A lone tryptophan sits on a strand of the target, a Fis family transcriptional regulator from Shewanella, in a site that also takes in a helix and nearby loops. We compare a series of nanobody variants against this surface.

Target sequence: MRKSDKKIENTIRMVLTEVCERLKGEVVGFEWLTHKVNFNNVNQTLTITFMFDSFASLRSAKAALKTDEMAKEAANALAKQNIHLKNFVKQCHFDTDERNG

Starting nanobody: EVQLLESGGGLVQPGGSLRLSCAASGFTFSKYGMSWVRQAPGKGPEWVSGIRGRSGTTQYADSVQGRFTISRDNSKNTLYLQMNSLRAEDTAVYYCARHASYQSGDPSDLSFIDSRGQGTLVTVSS

This is the structural model for those sequences.
């Protein structure tokens, strides 16, 4: 990993940690998040997955349009650090690892 | 500041049982997933079991499935691990571990853990 890539990674980590801590206080069932990125094209390839603790809490958040607000808040926070998602609606994902089982 | 304090370890014969506890403080316990991680002598850390904060949904490593039960009491800020049918290979220091709110896109060994306690020793020996 190049030094510039590590700086960008650290910036993403810092921003998304703050966003996550704030949103966990506002969105019931939201628990953690992760990202993936190709450092050759950060703005187009950065994806954020917001992880919920259950299918029920995920469905409730989607129905209440809270997932739309979560994506917007993450995009805005990243923009303040000069990371401008090309299409934050498509770059933010909402999921759960609850088993159907 | 995050504090995690494990207890309940000890010496037990194969086939025996132990119950580990972890007292948590310094954070809103119910908002975090938690895990037990163990480290056997001379080996790296191994994830054992995890539990989600609100739903209480559990996950287990294949090596302990059916023998160990993770649970939590959010009203007491306490995480538990009931260990049954213990084997010599379960001998390890067991750590209570909090899941990070943020995780990078490429998980490495236990990178999803942001805090752990000092551990409690479990020895399974005849």
């Amino acid at each position: 990993m190049r030094k510039s890539d590590k700086k960008i990674e650290n910036t993403i980590r810092m921003v998304l940690t703050e966003v996550c801590e704030r949103l966990k206080g506002e969105v019931v069932g939201f628990e953690w998040l992760t990202h993936k990125v190709n450092f050759n094209n950060v703005n187009q390839t950065l994806t954020i997955t917001f992880m919920f603790d259950s299918f029920a809490s995920l469905r409730s958040a989607k129905a209440a349009l809270k997932t739309d607000e979560m994506a917007k808040e993450a995009a805005n926070a990243l923009a303040k650090q000069n990371i401008h998602l090309k299409n934050f609606v498509k770059q933010c994902h909402f999921d759960t690892d609850e088993r159907n089982g | 500041e995050v504090q995690l304090l494990e207890s309940g370890g000890g010496l037990v014969q194969p086939g025996g049982s132990l119950r580990l506890s972890c007292a948590a403080s310094g954070f809103t316990f119910s908002k975090y997933g938690m895990s037990w991680v163990r480290q056997a002598p001379g080996k790296g850390p191994e994830w054992v079991s995890g539990i989600r904060g609100r739903s209480g949904t559990t996950q287990y490593a294949d090596s302990v499935q059916g023998r160990f039960t993770i649970s939590r009491d959010n009203s007491k800020n306490t995480l538990y691990l009931q260990m049954n049918s213990l084997r010599a290979e379960d001998t390890a220091v067991y750590y209570c571990a909090r899941h990070a709110s943020y995780q990078s896109g490429d998980p490495s060994d236990l990178s999803f853990i942001d805090s752990r306690g000092q551990g409690t020793l479990v020895t399974v020996s005849s």

All structures and outcomes here are computed predictions, plausible but untested by experiment. Residues are numbered sequentially along each chain, not by an antibody scheme. Each step alters the template, the best design so far, and is judged against it.

## Step 1: Y102P

The starting nanobody has no reliable placement on the target, so its contacts are unknown. What happens when Y102P replaces a CDR3 tyrosine with proline?

Prediction: The variant comes out behind and is also unplaced. Proline removes an aromatic ring and restricts the backbone, and either could matter.

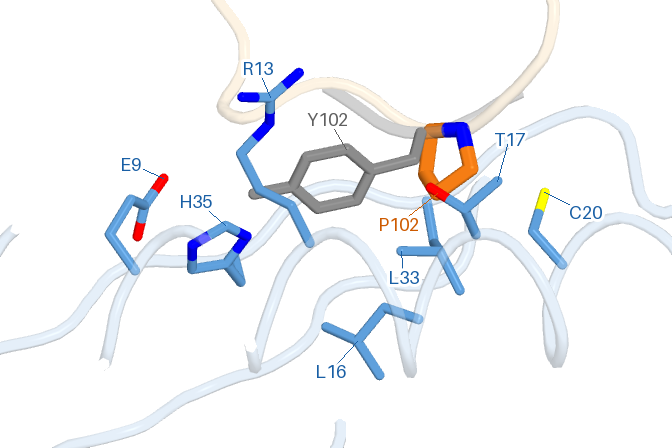
Y102P, with the old side chain gray, the new one orange, and target residues including Arg13, Leu33 and His35 blue. In every panel, a dashed line is a polar contact in that particular model; the description keeps to bonds found in a majority of the models.

## Step 2: R52W

How does R52W fare, trading a positive charge in CDR2 for a bulky aromatic ring?

Prediction: Modelled affinity decreases. With neither design placed reliably, contacts cannot explain why.

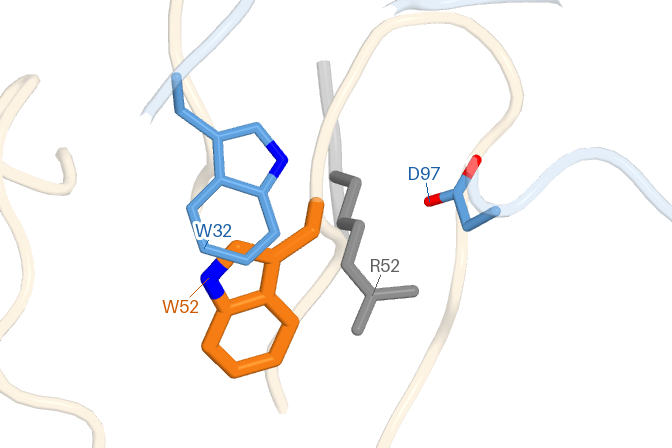
R52W beside target Trp32 and Asp97, with the old binder laid onto the new pose.

## Step 3: S104H

Does it matter if S104H swaps a small CDR3 serine for histidine?

Prediction: The two designs come out about level, and the binding geometry remains uncertain. Serine stays.

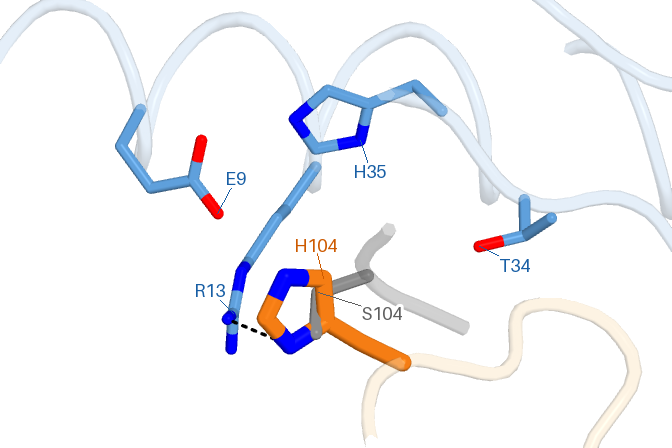
S104H with target Glu9, Arg13, Thr34 and His35.

## Step 4: S101P

What does S101P do, stiffening CDR3 with proline in place of serine?

Prediction: Computed affinity decreases, again without a dependable pose. Proline lacks serine's hydroxyl and backbone NH, so lost hydrogen-bonding capacity is one possible cause.

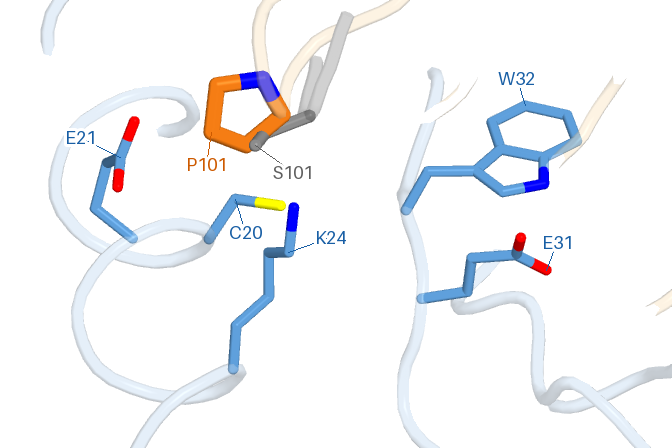
S101P with target Cys20, Glu21 and Lys24.

## Step 5: Y32K

In CDR1, Y32K exchanges tyrosine for a flexible, positive lysine. Which does the model prefer?

Prediction: Lysine comes out behind. There are no trustworthy contacts to interpret, and the starting design remains the template.

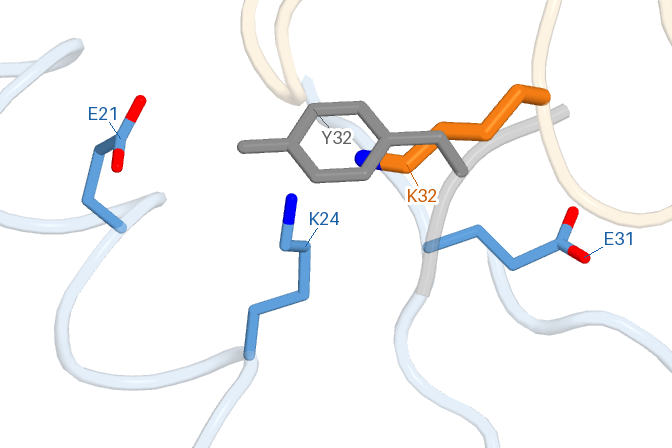
Y32K with target Glu21, Lys24 and Glu31.

## Step 6: T57R

T57R replaces a short CDR2 threonine, whose contacts are unknown, with a long, positive arginine. What follows?

Prediction: Modelled affinity increases greatly, and this variant becomes the template. The nanobody now has a well-defined pose, in which its Arg57 forms a salt bridge with target Asp97, hydrogen-bonds to the backbone of target Asp53 and rests against target Glu98. Arginine's reach and charge probably suit these acidic loops.

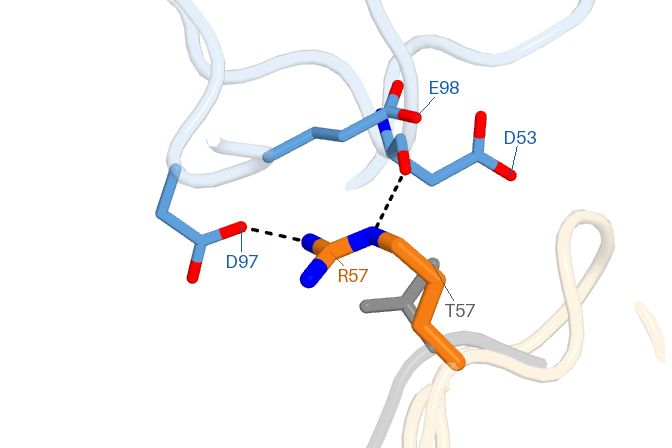
T57R with target Asp53, Asp97 and Glu98.

## Step 7: R52K

Binder Arg52 forms salt bridges with target Glu31 and Asp97 and lies against target Asp53. What does R52K change?

Prediction: Computed affinity is essentially unchanged, so arginine stays. Lysine keeps the bridge to Asp97 and touches the other two residues, suggesting that either positive side chain can serve.

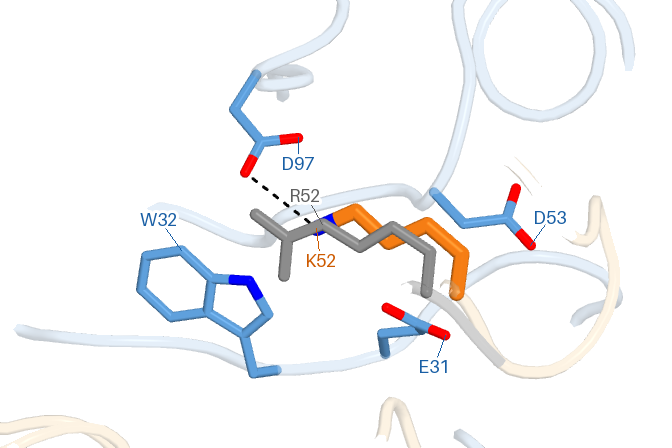
R52K with target Glu31, Asp53 and Asp97.

## Step 8: R52W/S55N/S101E

Alongside Arg52 and its salt bridges, binder Ser55 hydrogen-bonds to target Asp53. Binder Ser101 touches target Cys20 and hydrogen-bonds to target Glu21, Lys24 and the Leu33 backbone. How does R52W/S55N/S101E compare?

Prediction: It falls far behind, and the pose becomes uncertain. Tryptophan cannot form salt bridges, and the new glutamate may repel target Glu21, but the blame cannot be divided among the three substitutions.

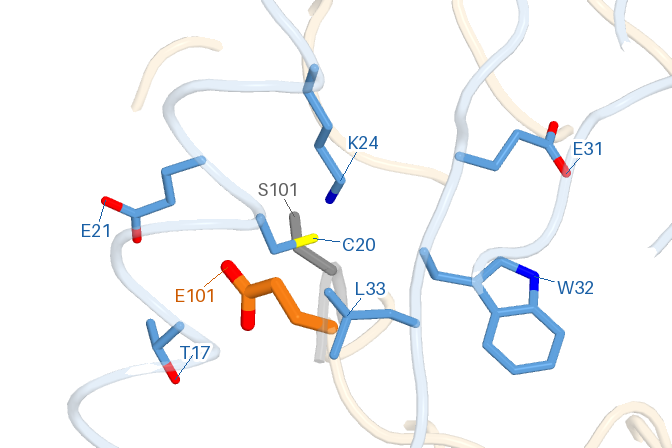
S101E with target Cys20, Glu21, Lys24 and Leu33.

## Step 9: R57K

Binder Arg57 engages target Asp53, Asp97 and Glu98. What happens when R57K presents the same charge on a different side chain?

Prediction: Modelled affinity decreases. Lysine retains only the contact with Glu98. Charge alone seems insufficient, perhaps because arginine's longer, forked side chain reaches partners that lysine misses.

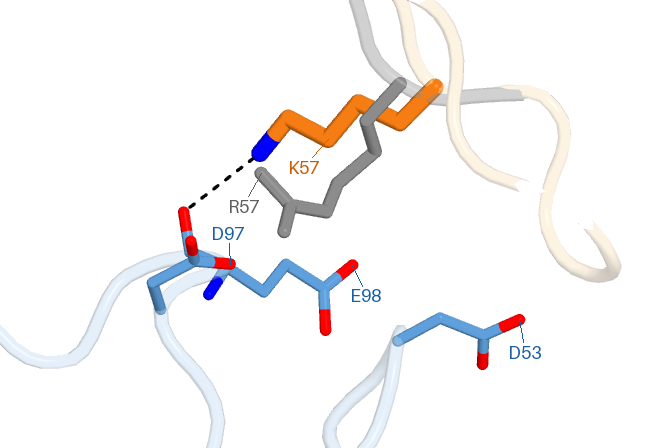
R57K with target Asp53, Asp97 and Glu98.

## Step 10: Y32M

Binder Tyr32 hydrogen-bonds to target Glu21. Where does Y32M, with its flexible, nonpolar methionine, rank?

Prediction: Far behind the template, with no reliable placement. Methionine has neither the hydroxyl nor the rigid ring that probably positions it.

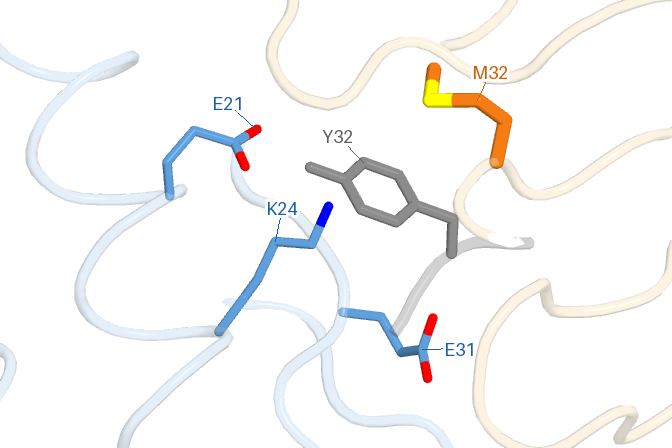
Y32M with target Glu21, Lys24 and Glu31.

## Step 11: K31N

Binder Lys31 in CDR1 lies against target Lys24 and hydrogen-bonds to it through its own backbone. What does the shorter, neutral asparagine of K31N do?

Prediction: Computed affinity increases, and K31N joins the template. Asparagine makes the same contacts, so these do not explain the gain. Less repulsion between neighbouring positive charges is a plausible reason.

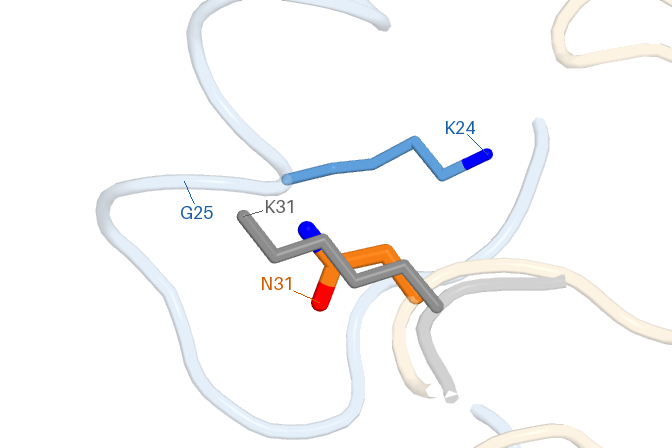
K31N with target Lys24 and Gly25.

## Step 12: N31Y/Y32H/R57F

Binder Asn31 and Tyr32 now both touch target Lys24, and Tyr32 still bonds to target Glu21. Binder Arg57 pairs with target Asp97 and touches Glu98. What comes of N31Y/Y32H/R57F?

Prediction: Modelled affinity decreases sharply, and the pose is no longer dependable. Phenylalanine cannot keep the salt bridge, although either CDR1 substitution could also contribute.

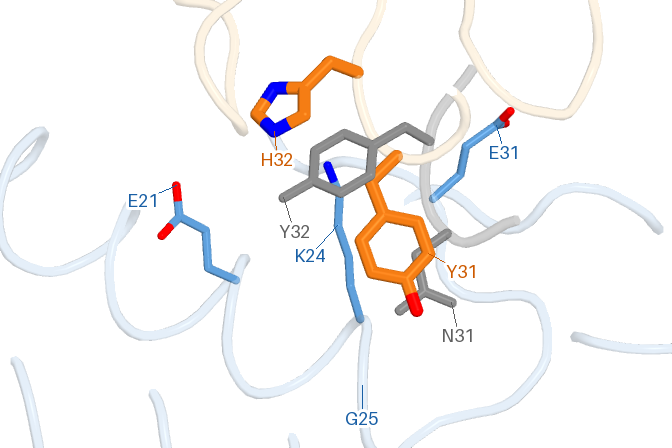
N31Y/Y32H with target Glu21, Lys24, Gly25 and Glu31.

## Step 13: R57L

Binder Arg57 offers both a charge for target Asp97 and a surface for target Glu98. How does the hydrophobic leucine of R57L compare?

Prediction: Leucine comes out behind. It still nestles against Glu98, which points to the missing salt bridge as the likely cost.

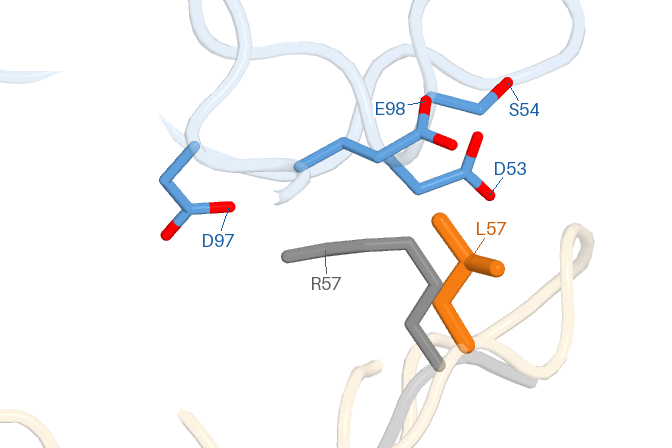
R57L with target Asp53, Ser54, Asp97 and Glu98.

## Step 14: R57S

And if R57S puts a small, polar serine where that arginine meets target Asp97 and Glu98?

Prediction: Computed affinity decreases. Serine only grazes Glu98 and is probably too short to offer Asp97 a hydrogen bond in place of the salt bridge.

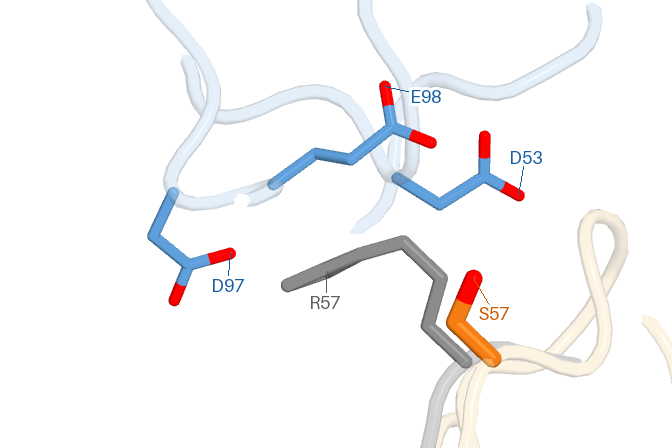
R57S with target Asp53, Asp97 and Glu98.

## Step 15: G33S

The backbone of binder Gly33 in CDR1 hydrogen-bonds to target Glu31. What happens when G33S adds a small side chain?

Prediction: The variant comes out far behind and cannot be placed with confidence. There may be no room for a side chain, or the loop may need a backbone shape that favors glycine.

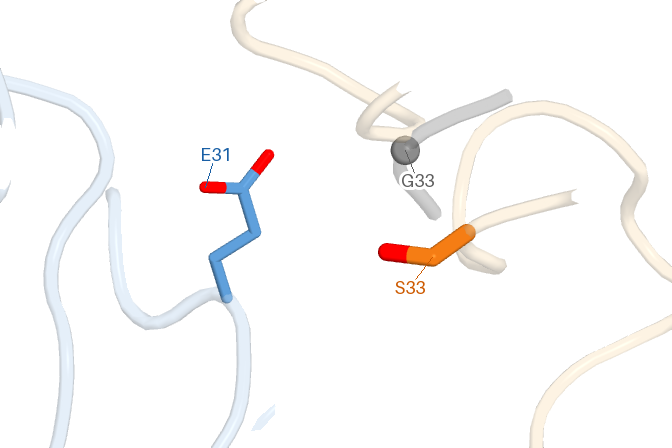
G33S with target Glu31.

## Step 16: R52K/G53S/S104R

Binder Arg52 bridges target Glu31 and Asp97 and touches Asp53. The backbone of binder Gly53 bonds to that same Glu31, while binder Ser104 just brushes target Thr34. How does R52K/G53S/S104R fare?

Prediction: It comes out ahead, and all three substitutions enter the template. Binder Lys52 keeps both salt bridges, and binder Arg104 still only brushes Thr34. Binder Ser53 retains the backbone bond to Glu31, adds a side-chain hydrogen bond and packs against it. That closer fit may explain the gain, but G53S is not tested alone.

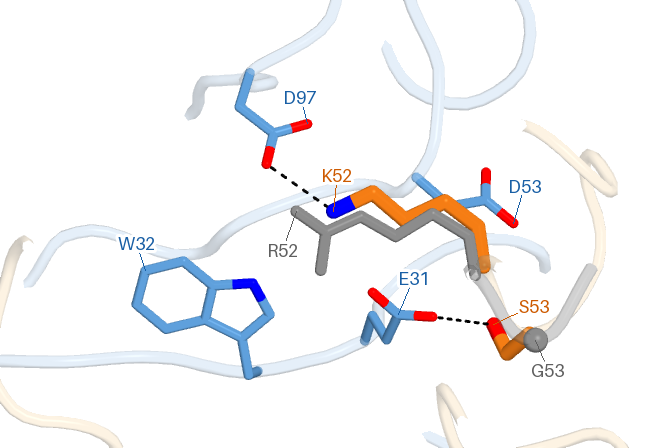
R52K/G53S with target Glu31, Trp32, Asp53 and Asp97.

## Step 17: R54K/R57Y/A100V

Binder Arg54 bonds through its backbone to target Asp53, binder Arg57 engages target Asp53, Asp97 and Glu98, and binder Ala100 in CDR3 lightly contacts target Trp32. What is the effect of R54K/R57Y/A100V?

Prediction: Modelled affinity decreases steeply, leaving no reliable pose. Losing Arg57 is a likely contributor, given the single substitutions there, but the other two changes may also matter.

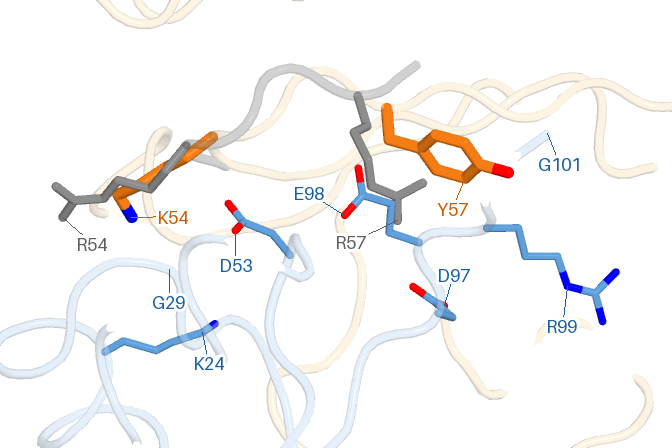
R54K/R57Y with target residues including Asp53, Asp97 and Glu98.

## What this target wants

The best design of the series comes from step 16. It carries K31N/R52K/G53S/T57R/S104R and comes out far ahead of the start in the prediction, with a confidently modelled interface.

Final sequence: EVQLLESGGGLVQPGGSLRLSCAASGFTFSNYGMSWVRQAPGKGPEWVSGIKSRSGRTQYADSVQGRFTISRDNSKNTLYLQMNSLRAEDTAVYYCARHASYQRGDPSDLSFIDSRGQGTLVTVSS

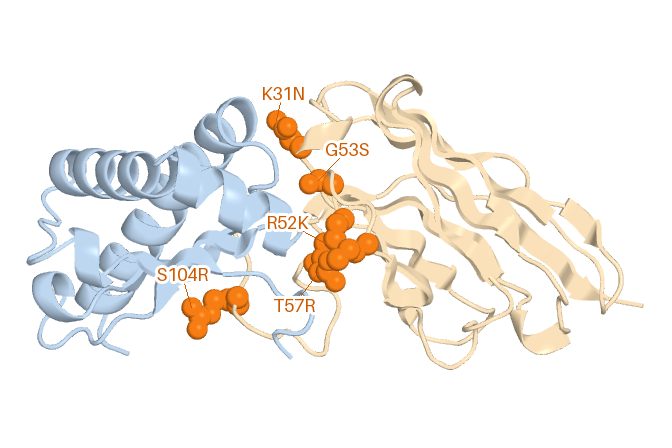
The final complex, with the target pale blue, the binder pale orange and side chains that differ from the start as orange spheres.

The predictions favor a positive CDR2 facing the target's acidic Glu31, Asp53, Asp97 and Glu98. Binder position 57 does best with arginine, which even lysine fails to match, whereas position 52 accepts either. Serine at binder position 53 adds a bond to target Glu31, though its benefit is seen only in combination.

In CDR1, they favor neutral Asn31 beside target Lys24, Tyr32 bonding to target Glu21, and glycine at position 33. In CDR3, Ser101 and Gln103 pair with the target strand through the backbone of Leu33, while Tyr102 lies against target Arg13 and Leu33 through His35. Binder position 104 makes little contact and appears tolerant.

The predictions argue against proline at binder positions 101 and 102, tryptophan at 52, lysine or methionine at 32, even a small serine at 33, and giving up arginine at 57.